Client: The target is a type II toxin-antitoxin system RelE/ParE family toxin, possibly a single domain of it.
Target sequence: MRIFKNAWFERFARKQKIRDEMLREAVRRAERGLIDADLGGGVIKQRVARPGQGRAGGYRTLILYCQRHRAFFVYGFAKNQQANISDEEEAAFKKAARHVLKLTDEQLYALILKGQFSEVEHDGETVS
Starting minibinder, the first parent sequence: MSEEERRRRRRRFRSRIFQILMKMLVNIYLVLAGDDDPESYEKAYDEFFDMSDDELDKLFDSAIERSAQ

Co-folded model of the target and the binder:
């Protein structure tokens, strides 16, 4: 499983001090079938909790997700700013998933070099 | 493009979520097409805003296929 952030989420995570470990944990839960909301079309909603902040300090994230392959964090917001995602916005996420989940490794590499995505490193796998 | 379709696209443009996702898709397209400078971005963003969903799908799929060769 490879995990990515788009340019917007990279800035959001940096501003909110969301560490890559928090993103890895959210994806590990999804891989186990523990998904907070599955919107279909390769789009999931997932909580990202910060250590020591409890559930009230958590974030809601939108992920373009292919099980056992790739996860792309593309949007997020703090729990206290919770608003319903409209049907049209949900359709927009699904459209994005259709294109982003088709990207090859070579295309992703080019996008990363140009700063459009960044990869979340695998903490537990870097030893091997 | 119908007047009703144009109104729906303008409403989507006003949403912060639509702006974030449209920007992402335009930038992906431009990188894959080899035209990722700031001037190319502004022109492509304006063009994408006026395209139908079918036109955008075809354009994006073509850029992915061409880039994969």
């Amino acid at each position: 499983m490879r995990i990515f952030k788009n340019a917007w989420f990279e800035r959001f995570a940096r501003k909110q001090k969301i560490r890559d470990e928090m993103l890895r944990e959210a994806v590990r839960r999804a891989e186990r079938g523990l998904i907070d909301a599955d919107l279909g079309g390769g789009v999931i909603k997932q909580r990202v909790a910060r250590p020591g902040q409890g559930r009230a300090g958590g974030y809601r994230t939108l992920i373009l997700y292919c099980q056992r392959h790739r996860a792309f964090f593309v949007y997020g917001f703090a729990k206290n700013q919770q608003a319903n995602i409209s049907d049209e916005e949900e359709a927009a996420f699904k459209k994005a998933a259709r294109h982003v989940l088709k990207l090859t490794d070579e295309q992703l590499y080019a996008l990363i070099l140009k700063g459009q995505f960044s990869e979340v490193e695998h903490d537990g796998e870097t030893v091997s | 493009m119908s007047e009703e379709e144009r109104r729906r696209r303008r409403r989507r443009f006003r949403s912060r979520i639509f702006q974030i996702l449209m920007k992402m898709l335009v930038n992906i397209y431009l990188v894959l097409a080899g035209d990722d400078d700031p001037e190319s971005y502004e022109k492509a963003y304006d063009e994408f805003f006026d395209m139908s969903d079918d036109e955008l799908d075809k354009l994006f799929d073509s850029a992915i296929e061409r880039s994969a060769q």
The structures and effects discussed here are all computed: likely, but not verified by any measurement. What happens with Ile17→Val?

Consultant: Ile17 sits on the binder's helix 2, against target residues Tyr75, Glu89 and Phe93. The swap is predicted to be tolerated, with no real change, so the parent sequence stays as it is. Val17 keeps all three contacts, probably because it is still a compact, nonpolar side chain.

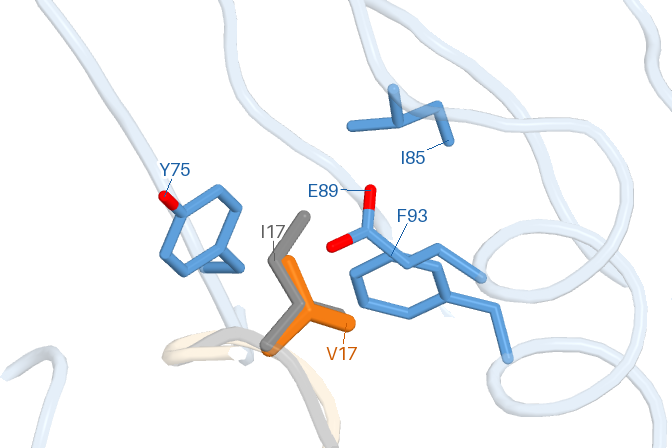
Close-up of Ile17→Val beside target residues Tyr75, Ile85, Glu89 and Phe93, with the old side chain gray, the new one orange and the target blue. Throughout, dashed lines are the polar contacts of just the one model drawn; the text follows the consensus of the predictions, so the two can differ.

Client: And Ile17→Met + Val31→Glu + Phe60→Ser + Asp61→Trp?

Consultant: In the parent sequence, Val31 on helix 2 touches the target's Ala110, Leu111 and Lys114. On helix 4, Phe60 lies against His99 and Asp61 forms a salt bridge with Lys102. Together the swaps are predicted to be damaging, and none is kept. Met17 holds the old Ile17 contacts, but Glu31 loses Ala110 and Ser60 has no lasting contact. Trp61 reaches His99 and Leu103, yet gives up the salt bridge. Lost nonpolar contact and lost charge pairing may both contribute; the variant cannot separate them.

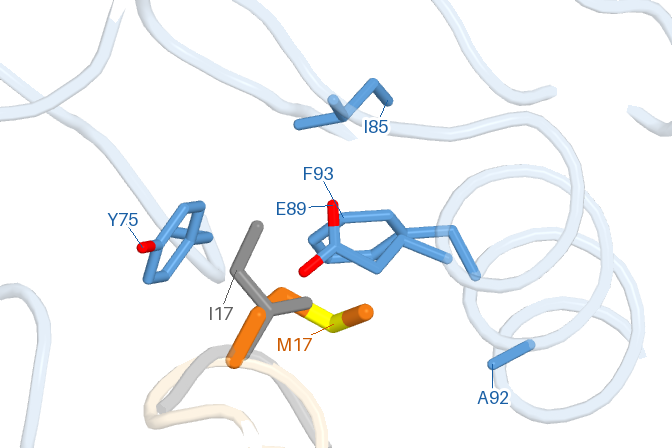
Close-up of Ile17→Met beside target residues Tyr75, Ile85, Glu89, Ala92 and Phe93.

Client: What about Ile20→Met + Ile28→Trp + Phe60→Thr + Asp61→Glu?

Consultant: Ile20 and Ile28 are both on helix 2. The first meets the target's Trp8 and Tyr75, the second Leu111 and Phe117. Phe60 and Asp61 have the roles just described. This variant is expected to be a much weaker binder, and the parent sequence stands. The model does not settle on a reliable placement for it, so there are no new contacts to interpret, and no single swap can be blamed.

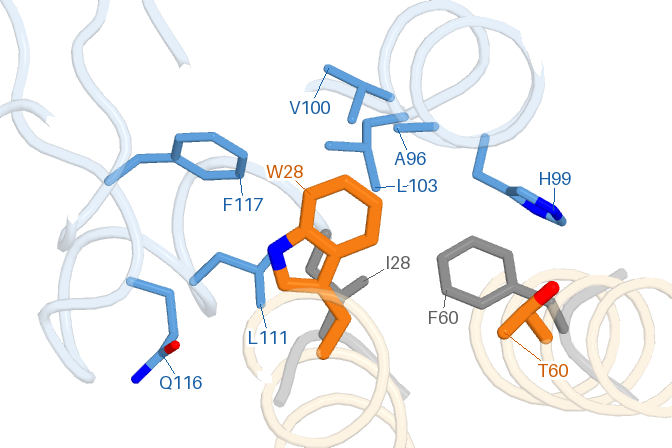
Close-up of Ile28→Trp and Phe60→Thr, with target residues Ala96, His99, Val100, Leu103, Leu111, Gln116 and Phe117.

Client: Take Ile20→Leu alone, then.

Consultant: Ile20 fills a spot beside Trp8 and Tyr75. The predicted effect is neutral, and the swap is not carried forward. Leu20 touches the same two aromatic residues, which fits a trade between nonpolar side chains of equal size.

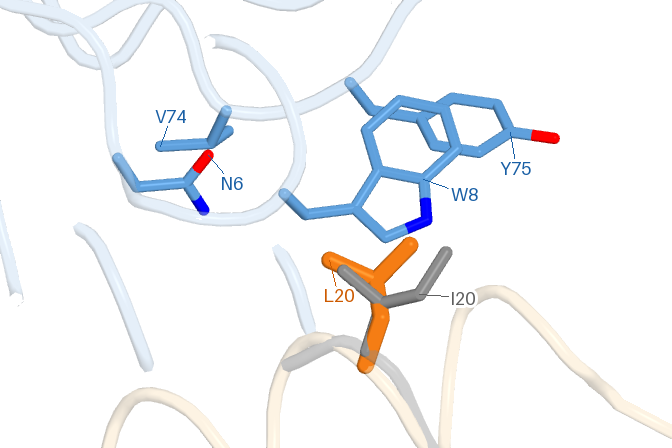
Close-up of Ile20→Leu beside target residues Asn6, Trp8, Val74 and Tyr75.

Client: How does Lys23→Met + Ile64→Met do?

Consultant: Lys23, on helix 2, has no steady contact with the target. Ile64, on helix 4, offers only a hydrogen bond from its backbone to Gln107. The pair is predicted to be tolerated, about level with the parent sequence, which is retained. Met23 still touches nothing. Met64 keeps the backbone bond and adds contacts with His99, Lys102 and Leu103, plausibly because its side chain is longer. Those extra contacts bring no predicted gain here.

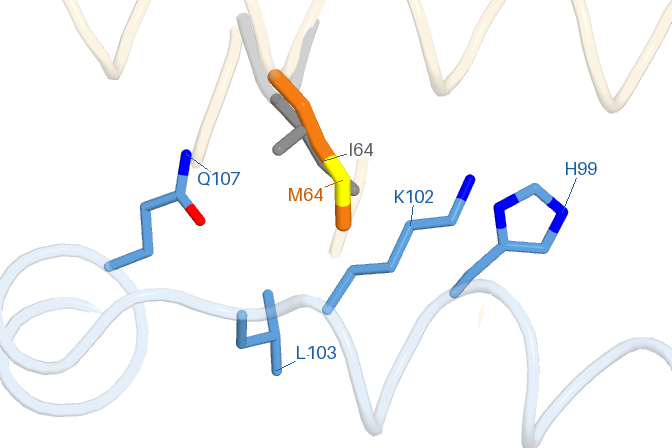
Close-up of Ile64→Met beside target residues His99, Lys102, Leu103 and Gln107.

Client: Suppose Ile64→Met is paired with Phe60→Val instead.

Consultant: Phe60 rests on His99, and Ile64 has just its backbone bond to Gln107. This variant is predicted to be advantageous, so Val60 and Met64 both enter the parent sequence. Val60 still touches His99, while Met64 makes the same added contacts as before. The smaller side chain at 60 may suit its neighbor better, but Phe60→Val is not tested alone.

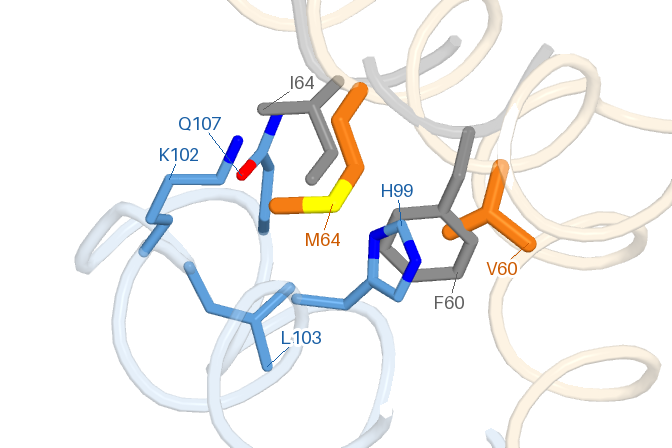
Close-up of Phe60→Val and Ile64→Met beside target residues His99, Lys102, Leu103 and Gln107.

Client: Now Arg16→Asn + Ile17→Lys + Leu32→Gln + Asp36→Leu.

Consultant: Arg16, at the start of helix 2, only grazes Trp8. Ile17 now touches Ile85 as well as Tyr75, Glu89 and Phe93. Leu32 lies on Gln107, and Asp36, in a loop, pairs with Lys114. The combined effect is predicted to be strongly negative, and the parent sequence is unchanged. No dependable pose emerges, so contacts cannot explain the fall. Placing a charge at 17 and removing one at 36 are both plausible causes.

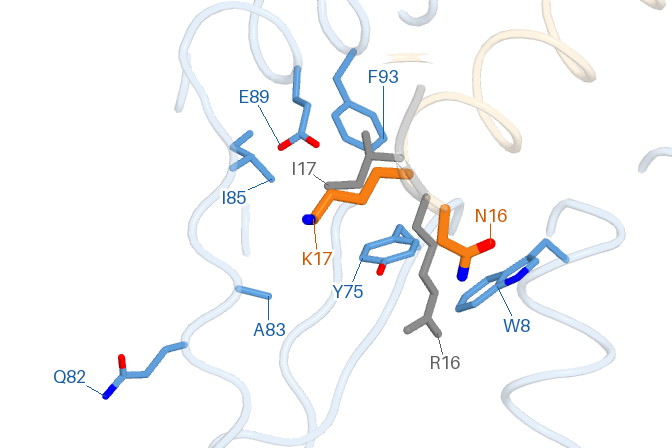
Close-up of Arg16→Asn and Ile17→Lys, with target residues Trp8, Tyr75, Gln82, Ala83, Ile85, Glu89 and Phe93.

Client: Does Arg16→Met + Asn27→Asp + Tyr41→Ala + Val60→Leu fare differently?

Consultant: Asn27, on helix 2, both touches Gln116 and hydrogen-bonds to it. Tyr41, on helix 3, just brushes that same residue; Arg16 is peripheral, and Val60 sits on His99. Overall, the model sees no meaningful difference, and none of the four is adopted. Met16 lightly touches Trp8 and Tyr75, Asp27 loses the hydrogen bond, Ala41 touches nothing, and Leu60 stays on His99. Small gains and losses may cancel, though the contacts don't prove it.

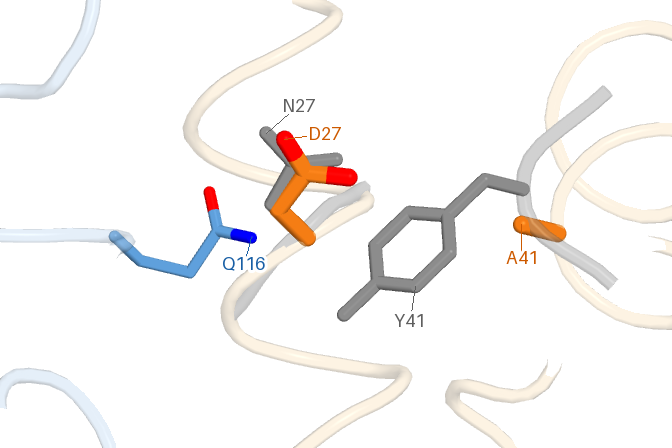
Close-up of Asn27→Asp and Tyr41→Ala beside target residue Gln116.

Client: And Val31→Ile by itself?

Consultant: Val31 touches Ala110, Leu111 and Lys114. The larger side chain is predicted to be tolerated without benefit, so Val31 remains. Ile31 trades Ala110 for Gln116 and keeps the other two, consistent with one nonpolar residue standing in for another.

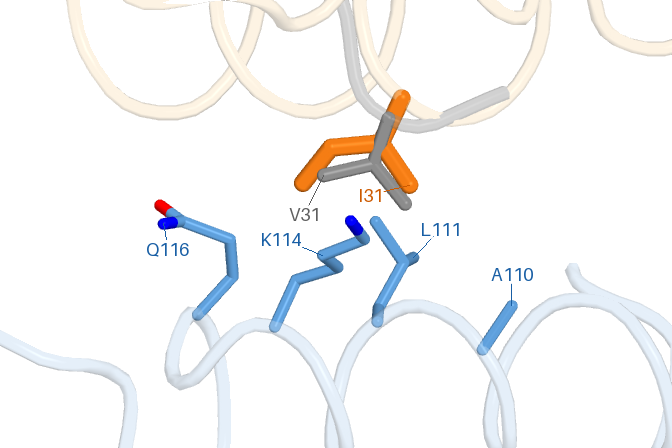
Close-up of Val31→Ile beside target residues Ala110, Leu111, Lys114 and Gln116.

Client: Next, Phe18→Tyr + Leu25→Phe + Asn27→Thr + Leu32→Tyr.

Consultant: All four lie on helix 2. Phe18 covers Glu88, Glu89 and Ala92; Leu25 meets His99; Asn27 bonds to Gln116; Leu32 rests on Gln107. The variant is expected to be a far weaker binder, and it is set aside. Phe25 gains Lys95 and Ala96, but Tyr18 loses steady contact and Thr27 loses the hydrogen bond. Tyr32 still meets Gln107. Added bulk may have shifted the helix, since Met24 and Ile28 also change partners, but the culprit is not isolated.

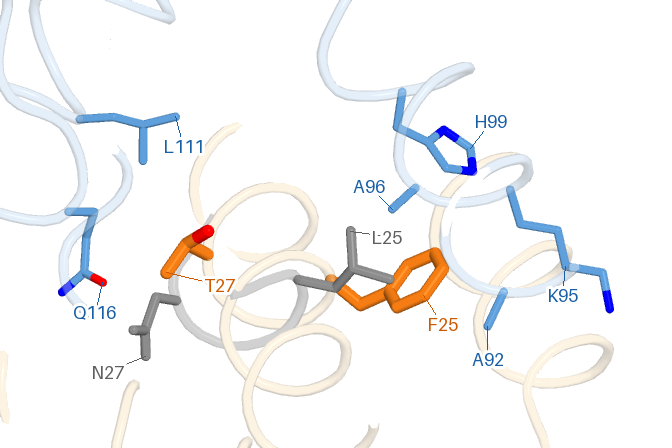
Close-up of Leu25→Phe and Asn27→Thr, with target residues Ala92, Lys95, Ala96, His99, Leu111 and Gln116.

Client: What of Asp57→Glu + Asp61→Asn?

Consultant: Both are on helix 4. Asp57 touches and hydrogen-bonds to His99, and Asp61 now forms salt bridges with Arg98 and Lys102 plus a hydrogen bond to His99. The pair is predicted to be severely damaging; both aspartates stay. Glu57 keeps contact with His99 but not the bond, and Asn61 only skims it. Asn carries no charge, so losing both salt bridges is a likely part of the cost.

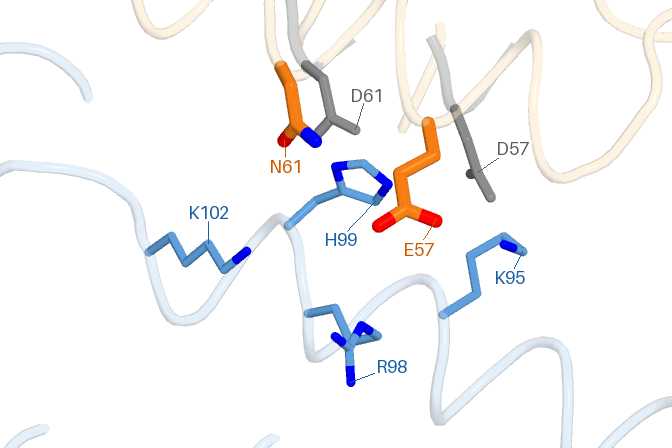
Close-up of Asp57→Glu and Asp61→Asn beside target residues Lys95, Arg98, His99 and Lys102.

Client: Could position 64 take Met64→Lys?

Consultant: Met64 touches His99, Lys102 and Leu103, besides its backbone bond to Gln107. This single swap is predicted to be highly damaging, so Met64 stays. Lys64 keeps the backbone bond, and its side chain gains one to the backbone of His99, but contact with Lys102 disappears, as does Asp61's salt bridge to that residue. A second positive charge near Lys102 is probably unwelcome.

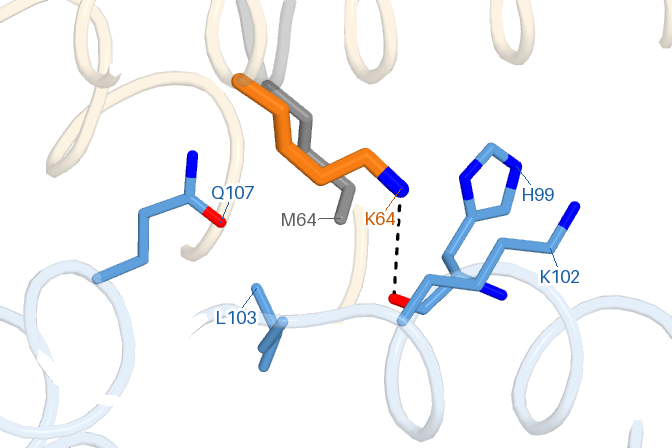
Close-up of Met64→Lys beside target residues His99, Lys102, Leu103 and Gln107.

Client: Then Phe18→Glu + Leu21→Ala + Val60→Thr + Ser67→Gln?

Consultant: Phe18 covers Glu88, Glu89 and Ala92. Leu21, also on helix 2, meets Ala92 and Phe93; Val60 sits on His99; Ser67, on helix 4, hydrogen-bonds to Gln107. A large negative effect is predicted, and the parent sequence holds. Ala21, Thr60 and Gln67 keep their partners, but Glu18 loses Ala92 and sits near Glu88. Repulsion between those like charges is a reasonable suspect, though the swaps were not separated.

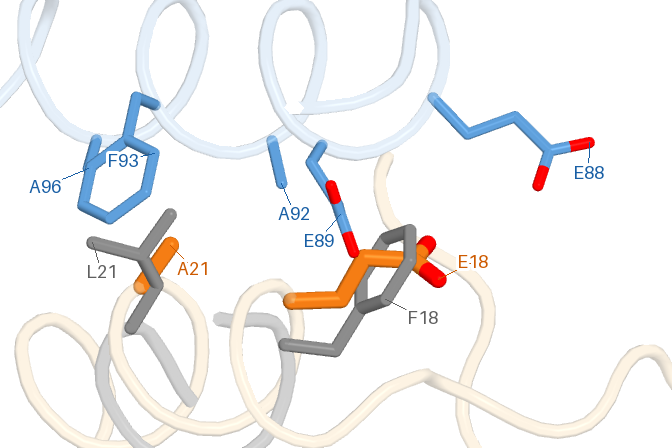
Close-up of Phe18→Glu and Leu21→Ala beside target residues Glu88, Glu89, Ala92, Phe93 and Ala96.

Client: Try Val60→Met alone.

Consultant: Val60 touches His99. The swap is expected to give a stronger binder, and Met60 joins the parent sequence. It still touches His99, while Asp61 loses its hydrogen bond there. The contact list therefore doesn't account for the gain; a longer nonpolar side chain may simply cover more of His99.

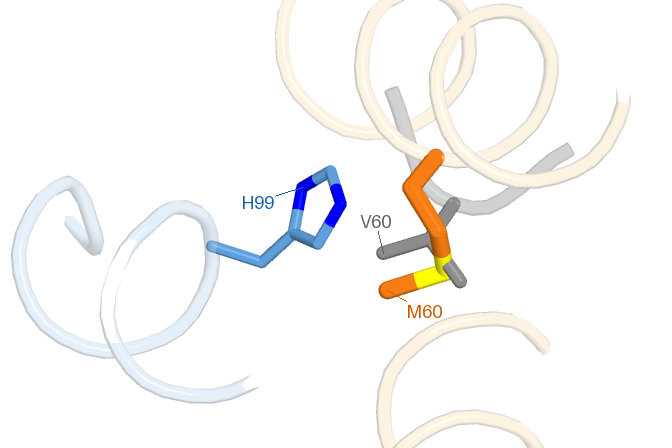
Close-up of Val60→Met beside target residue His99.

Client: And Tyr41→Leu + Asp53→Glu?

Consultant: Tyr41 has no steady contact in this parent sequence, and Asp53, on helix 4, touches Lys95. The predicted effect is negative, so neither swap is kept. Leu41 remains out of contact and Glu53 still meets Lys95 with the same charge. The contacts offer no explanation.

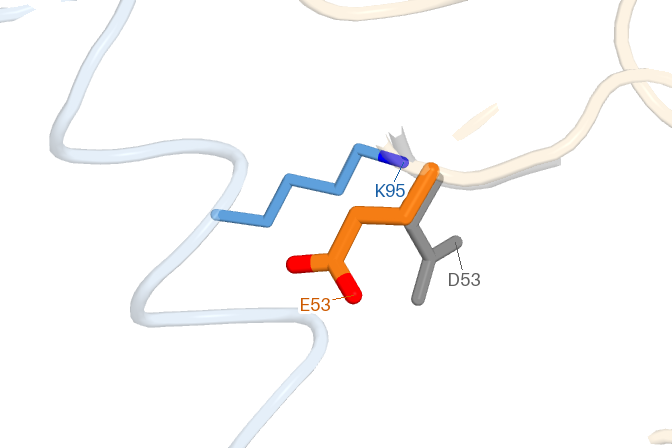
Close-up of Asp53→Glu beside target residue Lys95.

Client: How about Ile20→Val + Val26→Thr + Asp54→Glu + Leu56→Phe?

Consultant: Ile20 meets Trp8 and Tyr75, and Leu56, on helix 4, touches Lys95. Val26 on helix 2 and Asp54 on helix 4 touch nothing steadily. The variant is predicted to be advantageous, and all four swaps are carried forward. Val20 keeps both partners, Phe56 adds His99, and Arg11 gains a salt bridge with Glu88, though Asp61 loses the one with Arg98. The larger aromatic ring at 56 may help, but credit cannot be assigned to one swap.

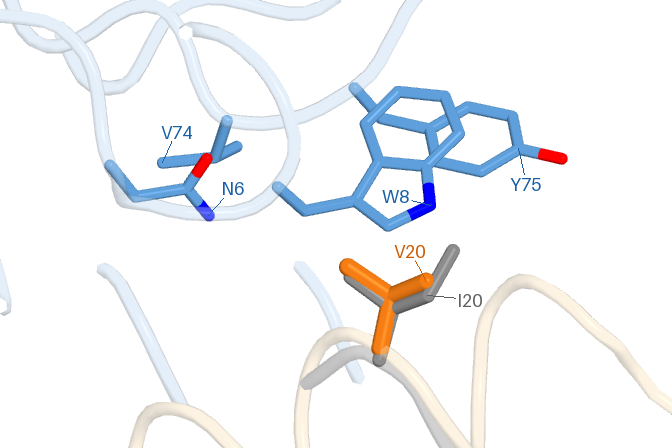
Close-up of Ile20→Val beside target residues Asn6, Trp8, Val74 and Tyr75.

Client: With every trial told, which design comes out best?

Consultant: The last variant, which is predicted to be a far stronger binder than the starting one. It carries Ile20→Val, Val26→Thr, Asp54→Glu, Leu56→Phe, Phe60→Met and Ile64→Met.
Best design: MSEEERRRRRRRFRSRIFQVLMKMLTNIYLVLAGDDDPESYEKAYDEFFDMSDEEFDKLMDSAMERSAQ

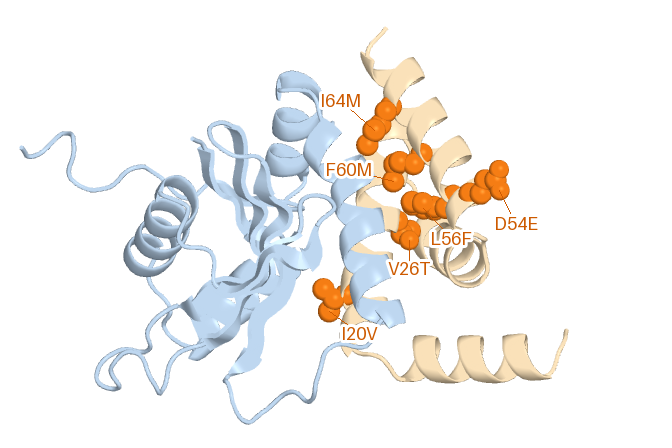
The whole complex, with the target pale blue, the binder pale orange and the side chains that differ from the start shown as orange spheres.

Client: So what does this target want from a binder?

Consultant: The predictions favor a nonpolar face on helix 2. Positions 17, 20 and 31 accept exchanges among Val, Ile or Leu where tested, against Tyr75 and Phe93, Trp8 and Tyr75, and Leu111 respectively. Phe18, Leu21, Met24, Leu25 and Ile28 complete that face. Polar or charged replacements at 17, 18 and 31 appear only in losing combinations, so suspicion is fair but proof is lacking. An acid at 18 looks especially risky beside Glu88.

On helix 4, nonpolar side chains suit positions 60 and 64 near His99. Met at 60 has the clearest support, while Ser and Thr there occur only in losing groups. Lys at 64 is the clearest swap to avoid, since it was tested alone. Phe56 is promising but unisolated.

Around these, the target's positive residues favor acids: Asp53 near Lys95, Asp57 near Arg98 and His99, Asp61 near Lys102, and Asp36 near Lys114. Every variant that altered one of these four was predicted to do worse, though always alongside other swaps. Keeping them is the safer choice, and even the conservative change to Glu has no support here.